# Fitting a minibinder to an ESAT-6-like protein

The starting design is an 85-residue minibinder that lays two helices against an ESAT-6-like protein from Bacillota. Binder helix 1 runs from the target's F53, past its charged E29, K32 and E36, to its S15 and Y74. Helix 2 returns along the target's L67, F64, Y60 and K56. All structures and effects of edits described here come from computer prediction, with nothing measured.

Target sequence: MAREWSVTTESVKRSSERIGELVSKYQTEYEKLYTEAQALRSAKWTGIASDTFNKKLEEYKTAFEELRDVMNNYQEFLKNAAEHYEQVENRLQEEAGNLRG

Starting binder sequence: MTEEEFYKKLLKRQRKMASLGAEAFEEAGNKSSAIEFLILTMILNEELFRAFVAGMSPEERKKLEKVHKKFMKELLEEFLKKHFS

Here is the predicted structure of the unmutated complex.
Amino acid sequence: MAREWSVTTESVKRSSERIGELVSKYQTEYEKLYTEAQALRSAKWTGIASDTFNKKLEEYKTAFEELRDVMNNYQEFLKNAAEHYEQVENRLQEEAGNLRG
Amino acid sequence: MTEEEFYKKLLKRQRKMASLGAEAFEEAGNKSSAIEFLILTMILNEELFRAFVAGMSPEERKKLEKVHKKFMKELLEEFLKKHFS
Repeated sequence: MAREWSVTTESVKRSSERIGELVSKYQTEYEKLYTEAQALRSAKWTGIASDTFNKKLEEYKTAFEELRDVMNNYQEFLKNAAEHYEQVENRLQEEAGNLRG
Repeated sequence: MTEEEFYKKLLKRQRKMASLGAEAFEEAGNKSSAIEFLILTMILNEELFRAFVAGMSPEERKKLEKVHKKFMKELLEEFLKKHFS
């Protein structure tokens, strides 16, 4: 039972860490997207089509940020859950060693 | 950089974003949010394509339309494989 609990806790920790890595990469990619669009607008592509494209892209920035925040909330939830399970496991092991008798 | 080259780069980045976001929601055990994220990515790509080609000649638009359709097909196929196979 303690071993099964510990393995499950480690799986939750790995999932939390993996989500954190994925979210970080996701944010980097959308930031690059806006940087590249701005560079194109200033250097080569001007006019109404460019303005329309950039306006639409800015409207979606909020959506990307909201999804990033939702993913971060899941990451933090799993991290906290793993920490709480770990504390419970440590307490049970201490109680088994101290109170068995 | 040409408009076609920029658009292909934009699509590559958006595909990576879709994959990363969907994978994060699936890792969290939230498959419905992963599906919703992929749908939002497809909607965004369609709207951005329309805005991007709005001032282009029919010949330039046709060239980018081929690139856009291939991207949308590949994204949809990846989605179906992941959720229905």

Each candidate is built from, and compared with, the incumbent, the best design up to that point. Edited residues belong to the binder, and the partners they touch belong to the target.

## The end of helix 1 and the face of helix 2

What do A24R, E27D and I43E do together? A24 rests against the target's L22 and M71, E27 hydrogen-bonds to S15 beside R18 and I19, and I43 grazes Y60.

The candidate ranks far worse, and no reliable pose is found. Arginine may be too long and charged for the nonpolar spot that alanine fills, though the other edits could contribute.

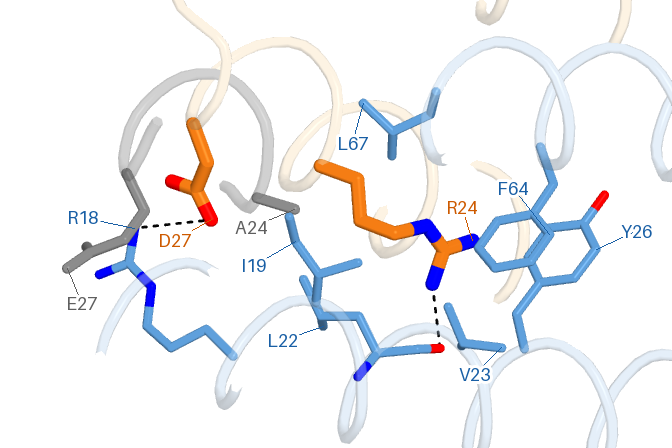
A24R and E27D near target R18, I19 and L22, with old side chains gray, new ones orange and target residues blue. The close-ups each come from a single predicted structure, whose polar contacts are dashed; the text follows the consensus of the predictions, so the two can differ.

How do G21D, L44Q and G55L fare? G21 just reaches the target's Y26 and M71, L44 lies against Y60 and F64, and G55 skims A49.

Predicted affinity decreases. D21 meets Y26 and L67, Q44 makes a backbone hydrogen bond to Y60 but leaves F64, and L55 finds no lasting partner. Placing a carboxylate among largely nonpolar side chains is one plausible cost.

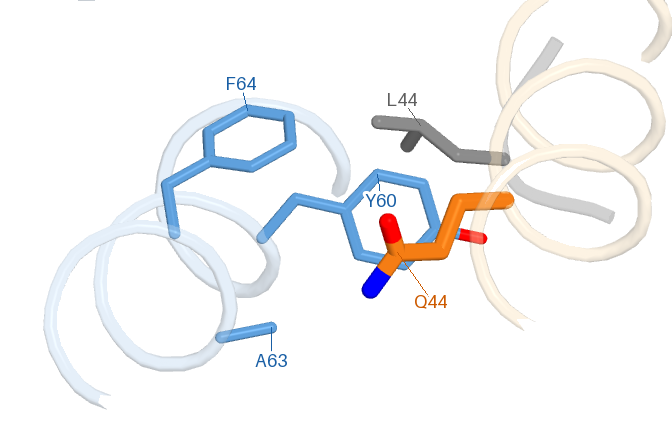
L44Q beside target Y60, A63 and F64.

What follows from L44Y with A51R? L44 covers the target's Y60 and F64, while A51 sits against T52 and F53.

The result is far inferior by the score, with no dependable placement of the binder. Both edits enlarge side chains already touching the target, so either might crowd the interface.

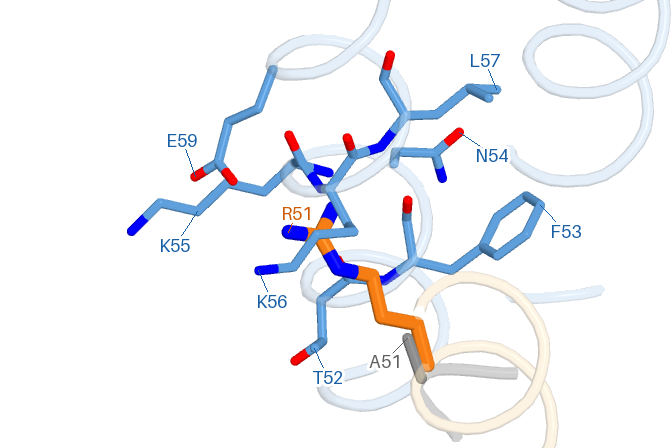
A51R, laid onto the incumbent's pose, near target T52, F53 and K56.

## The acidic patch and the aromatics on either side

What is the effect of R13Y, A28W and F52L? R13 forms salt bridges with the target's E29 and E36, despite the like charge of nearby K32. A28 touches Y74, and F52 meets W45 and F53.

Predicted affinity falls sharply, and the pose becomes uncertain. Tyrosine cannot replace arginine's ion pairs, and tryptophan needs much more room than alanine. Either could be responsible.

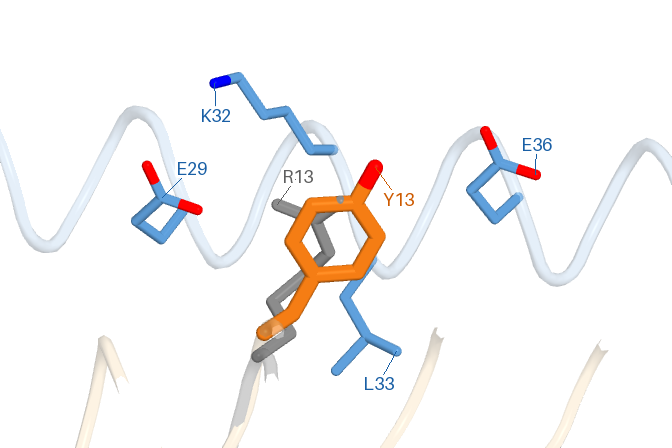
R13Y among target E29, K32, L33 and E36.

Where do E3P, G21S and L44H leave the design? E3 brushes the target's W45, G21 has only slight contact with Y26 and M71, and L44 leans on Y60 and F64.

This candidate ranks better and becomes the incumbent, carrying all three edits forward. S21 settles against Y26 and M71, H44 keeps Y60, and P3 has no steady partner. Serine may fill a small gap, and proline is often comfortable at the start of a helix, but their contributions cannot be separated from histidine's.

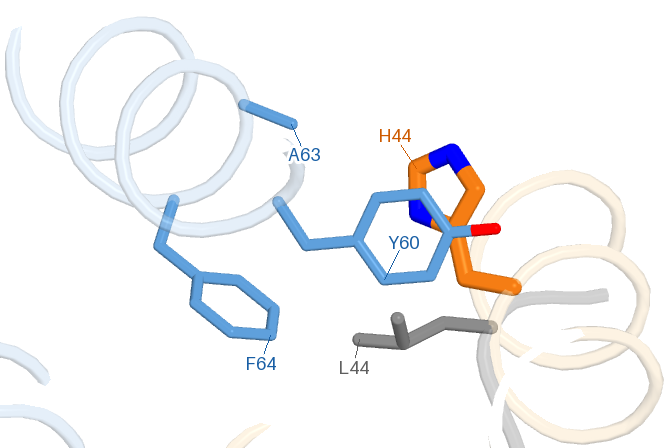
L44H next to target Y60, A63 and F64.

What happens with R13E, L20F and A28G? R13 pairs with the target's E29 and E36, L20 lies along K25 and Y26, and A28 abuts Y74.

The design ranks far worse. E13 now sits near the like-charged E29, and binder K16 also loses its salt bridge to that residue. F20 extends to E29, while G28 gives up Y74 and only grazes I19 and L78. The charge reversal is a likely cause, though glycine may also loosen the helix.

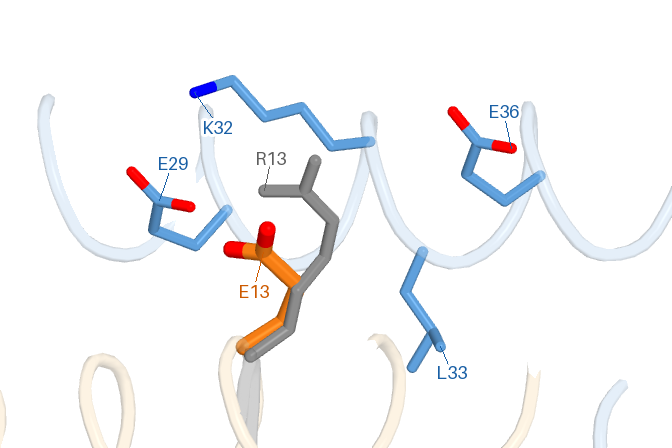
R13E with target E29, K32, L33 and E36.

How does the combination K9H, S21Y and F52L compare? K9 touches the target's E36, S21 fits against Y26 and M71, and F52 contacts W45 and F53.

It is inferior by the score. H9 hardly reaches E36, L52 keeps both partners, and Y21 adds L67 as binder F25 loses it. The large ring may be displacing its neighbor, which would fit a preference for a small, uncharged residue at 21.

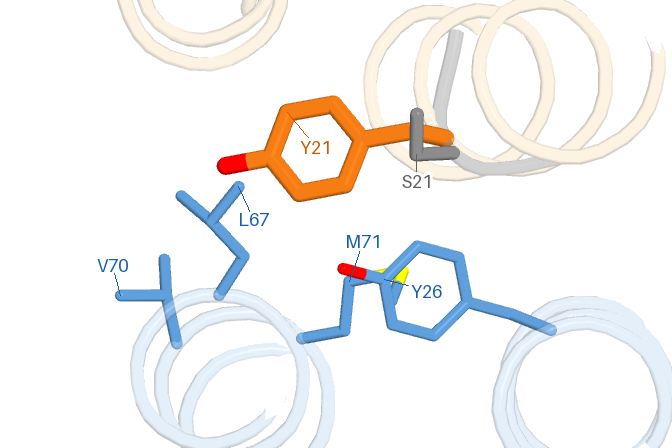
S21Y amid target Y26, L67, V70 and M71.

What comes of R13W, E27D and A51V? R13 bridges the target's E29 and E36, E27 hydrogen-bonds to S15, and A51 nestles against T52 and F53.

A large drop in predicted affinity follows, with no trustworthy pose. Tyrosine, glutamate and tryptophan at 13 all remove the positive charge, suggesting that it matters, although each came with other edits. Branched valine may also fit poorly at 51.

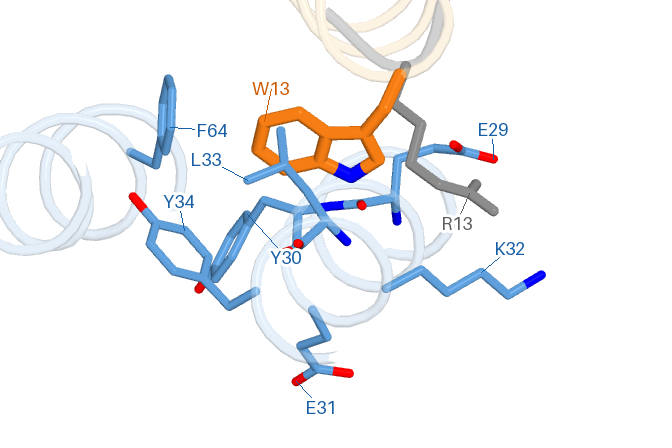
R13W, laid onto the incumbent's pose, near target E29, K32 and L33.

## Along helix 1

How does the binder respond to M17I and L20E? M17 reaches the target's Y26, E29, Y30 and F64, and L20 flanks K25 and Y26.

It ranks far worse, and its position on the target is unresolved. Isoleucine probably lacks the reach and flexibility that let methionine span this pocket. Glutamate at 20 would also bring negative charge toward the target's E29.

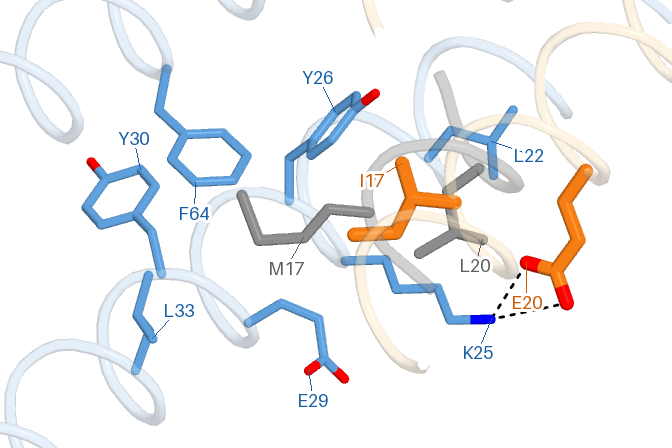
M17I and L20E near target K25, Y26, E29, Y30 and F64.

What do E27A and N30K change? E27 hydrogen-bonds to the target's S15 and touches R18 and I19. N30, in the loop after helix 1, hydrogen-bonds to Y74.

The ranking is about level, so neither edit is kept. A27 retains I19 and makes a backbone hydrogen bond to S15, while K30 rests on Y74 without the hydrogen bond. Neither original side chain appears essential.

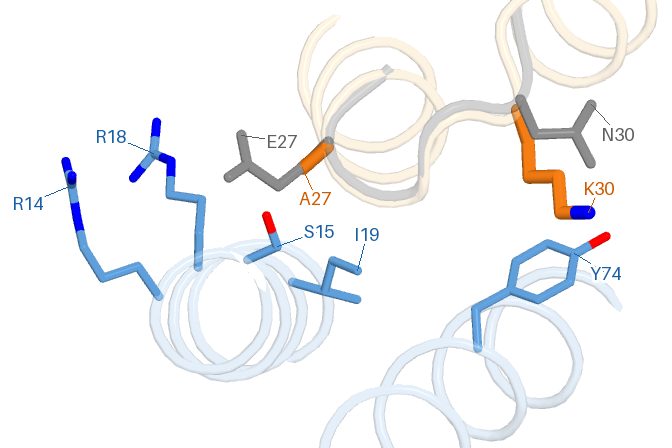
E27A and N30K with target S15, R18, I19 and Y74.

What about E27K, A28T and A51R? E27 lies by the target's S15, R18 and I19, A28 by Y74, and A51 by T52 and F53.

By the score this candidate is far inferior, and no convincing complex emerges. Lysine at 27 would face the positive R18, and both alanines give way to bulkier residues. Any of these could disturb the fit.

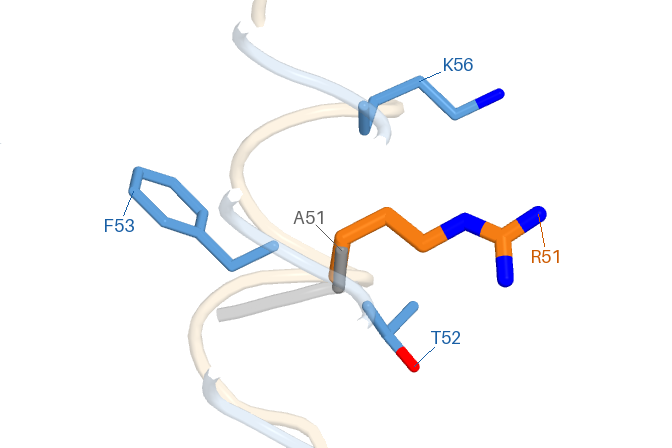
A51R, laid onto the incumbent's pose, beside target T52, F53 and K56.

How do three arginines, K9R, E23R and A24R, affect the design? K9 contacts the target's E36, E23 forms a salt bridge with R18 and touches L22, and A24 sits against L22 and M71.

Predicted affinity decreases steeply, leaving no reliable pose. R23 would turn attraction to R18 into repulsion. Both candidates with A24R rank far worse, consistent with limited room there, though neither isolates it.

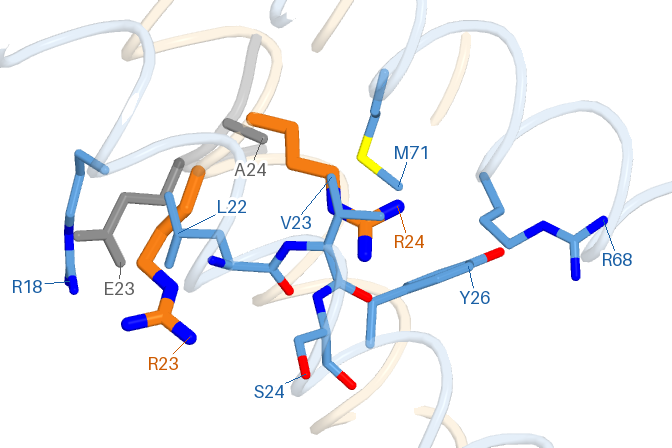
A24R and E23R, laid onto the incumbent's pose, near target R18, L22 and M71.

## The nonpolar strip from F53 to Y74

What results from L10I and L40F? In the incumbent, L10 touches the target's F53, and binder L40 has no consistent partner.

Predicted affinity increases, and both edits pass into the new incumbent. I10 contacts L33, E36 and A37 as well as F53, while F40 reaches Y60, A63 and F64. Both seem to fill nonpolar space more completely, so the gain cannot be assigned to just one.

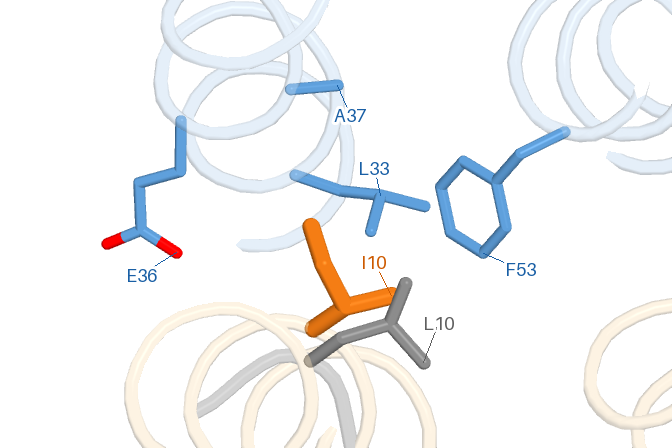
L10I among target L33, E36, A37 and F53.

Where does A22M with F25H rank? A22 makes no regular contact with the target, whereas F25 lies against L67, V70, M71 and Y74.

It ranks about the same, and the incumbent stays. M22 also finds no partner. H25 keeps only Y74 but hydrogen-bonds to it, as binder S33 now does too, while binder S21 loses Y26 and M71. The polar gains may roughly offset the lost packing.

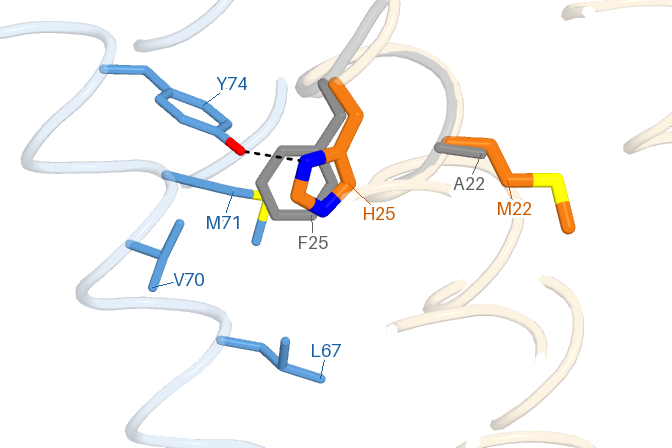
F25H and A22M with target L67, V70, M71 and Y74.

What does F25H do alongside L20A and F37L? F25 spans the target's L67, V70, M71 and Y74, L20 borders K25 and Y26, and F37 touches L67.

This combination is superior by the score and takes over as incumbent with all three edits. H25 again hydrogen-bonds to Y74, A20 keeps Y26 but releases K25, and L37 keeps L67. Since F25H brought no gain with A22M, the smaller residues at 20 and 37 probably matter, perhaps by letting the helices settle. The contacts alone do not explain the gain.

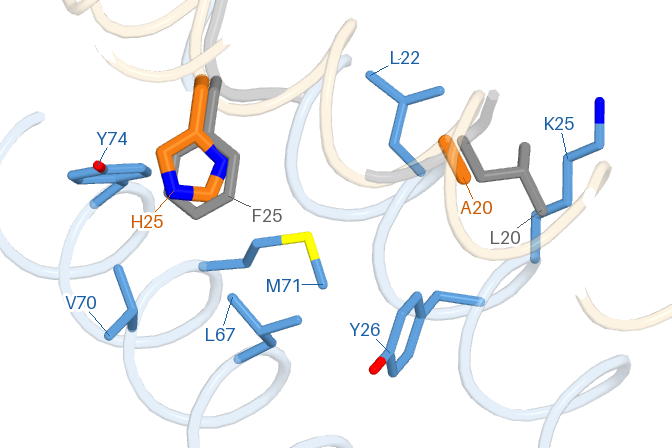
F25H and L20A near target K25, Y26, L67 and Y74.

What difference do Q14M and K16G make? Q14 touches the target's L33, and K16 lies against E29.

Predicted affinity is essentially unchanged, and neither edit is retained. M14 adds F64, G16 almost loses E29, and binder E47 drops its salt bridge to the target's K56. Extra nonpolar contact may be balancing those losses.

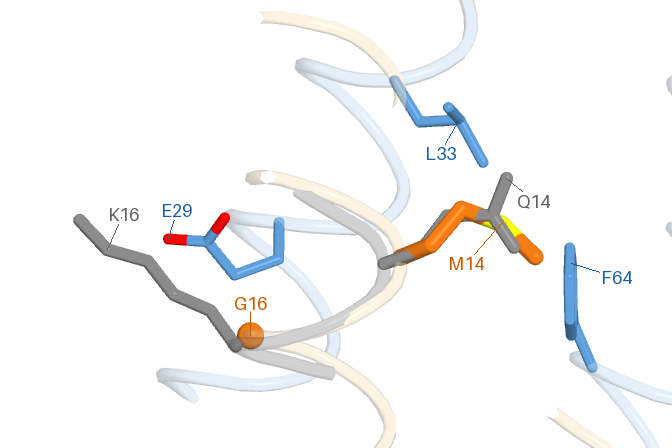
Q14M and K16G with target E29, L33 and F64.

How do A20N, E27K and A51G play out? A20 meets the target's Y26, E27 hydrogen-bonds to S15 near R18, and A51 touches T52 and F53.

The candidate ranks far worse and cannot be placed with confidence. K27 again risks repulsion from R18, while asparagine and glycine both favor helices less than alanine does. The cause remains ambiguous.

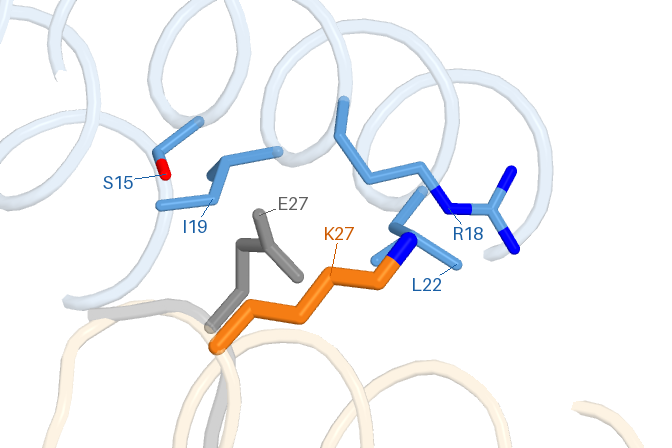
E27K, laid onto the incumbent's pose, near target S15, R18, I19 and L22.

What is the outcome of M1G, T2I and L48F? M1 makes a backbone hydrogen bond to the target's W45, T2 grazes W45, and L48 fits against F53, K56 and L57.

Predicted affinity decreases. F48 adds Y60 and F64 and I2 touches K44, but G1 loses its hold, and binder P3 and F6 both leave W45. Losing that end of the interface may outweigh the larger ring's contacts.

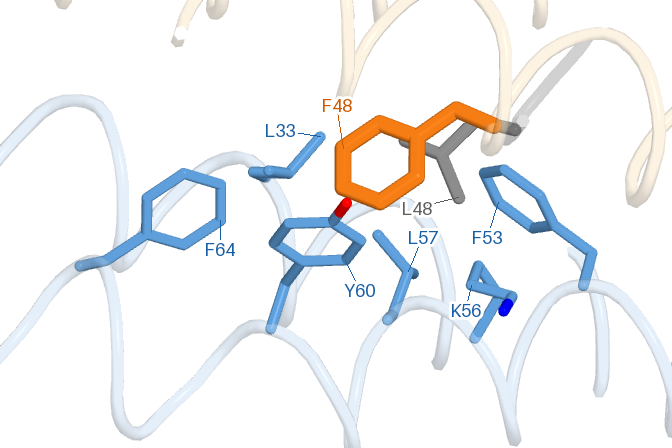
L48F among target F53, K56, L57, Y60 and F64.

## What this target wants from a binder

The best design carries E3P, L10I, L20A, G21S, F25H, F37L, L40F and L44H. It ranks far better than the start, and its predicted interface is confident.

Final binder sequence: MTPEEFYKKILKRQRKMASASAEAHEEAGNKSSAIELLIFTMIHNEELFRAFVAGMSPEERKKLEKVHKKFMKELLEEFLKKHFS

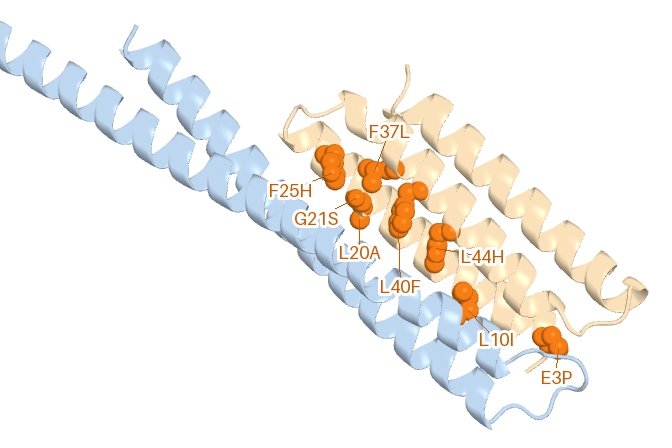
The whole final complex, with the target pale blue, the binder pale orange and side chains that differ from the start shown as orange spheres.

The predictions favor nonpolar side chains along the target's hydrophobic strip: binder F6, I10, L48 and F52 around target F53, a flexible M17 reaching target Y26 and F64, and F40 against target Y60 and F64. Histidine is accommodated at binder 44, beside those last two rings, and at 25, where it hydrogen-bonds to target Y74.

They also favor matched charges, with binder R13 between target E29 and E36, binder E23 facing target R18, and binder E47 facing target K56. Where the helices lie close, small residues fare best: serine at binder 21 and alanine at 20, 24, 28 and 51. Binder 27 tolerates glutamate or alanine, whereas candidates with aspartate or lysine there rank far worse.

Because the edits came in groups, these preferences are inferences. On that basis, the predictions argue against removing the positive charge at binder 13, pointing positive residues at target R18, putting bulk or glycine in place of the interface alanines, and loosening the binder's contact with target W45.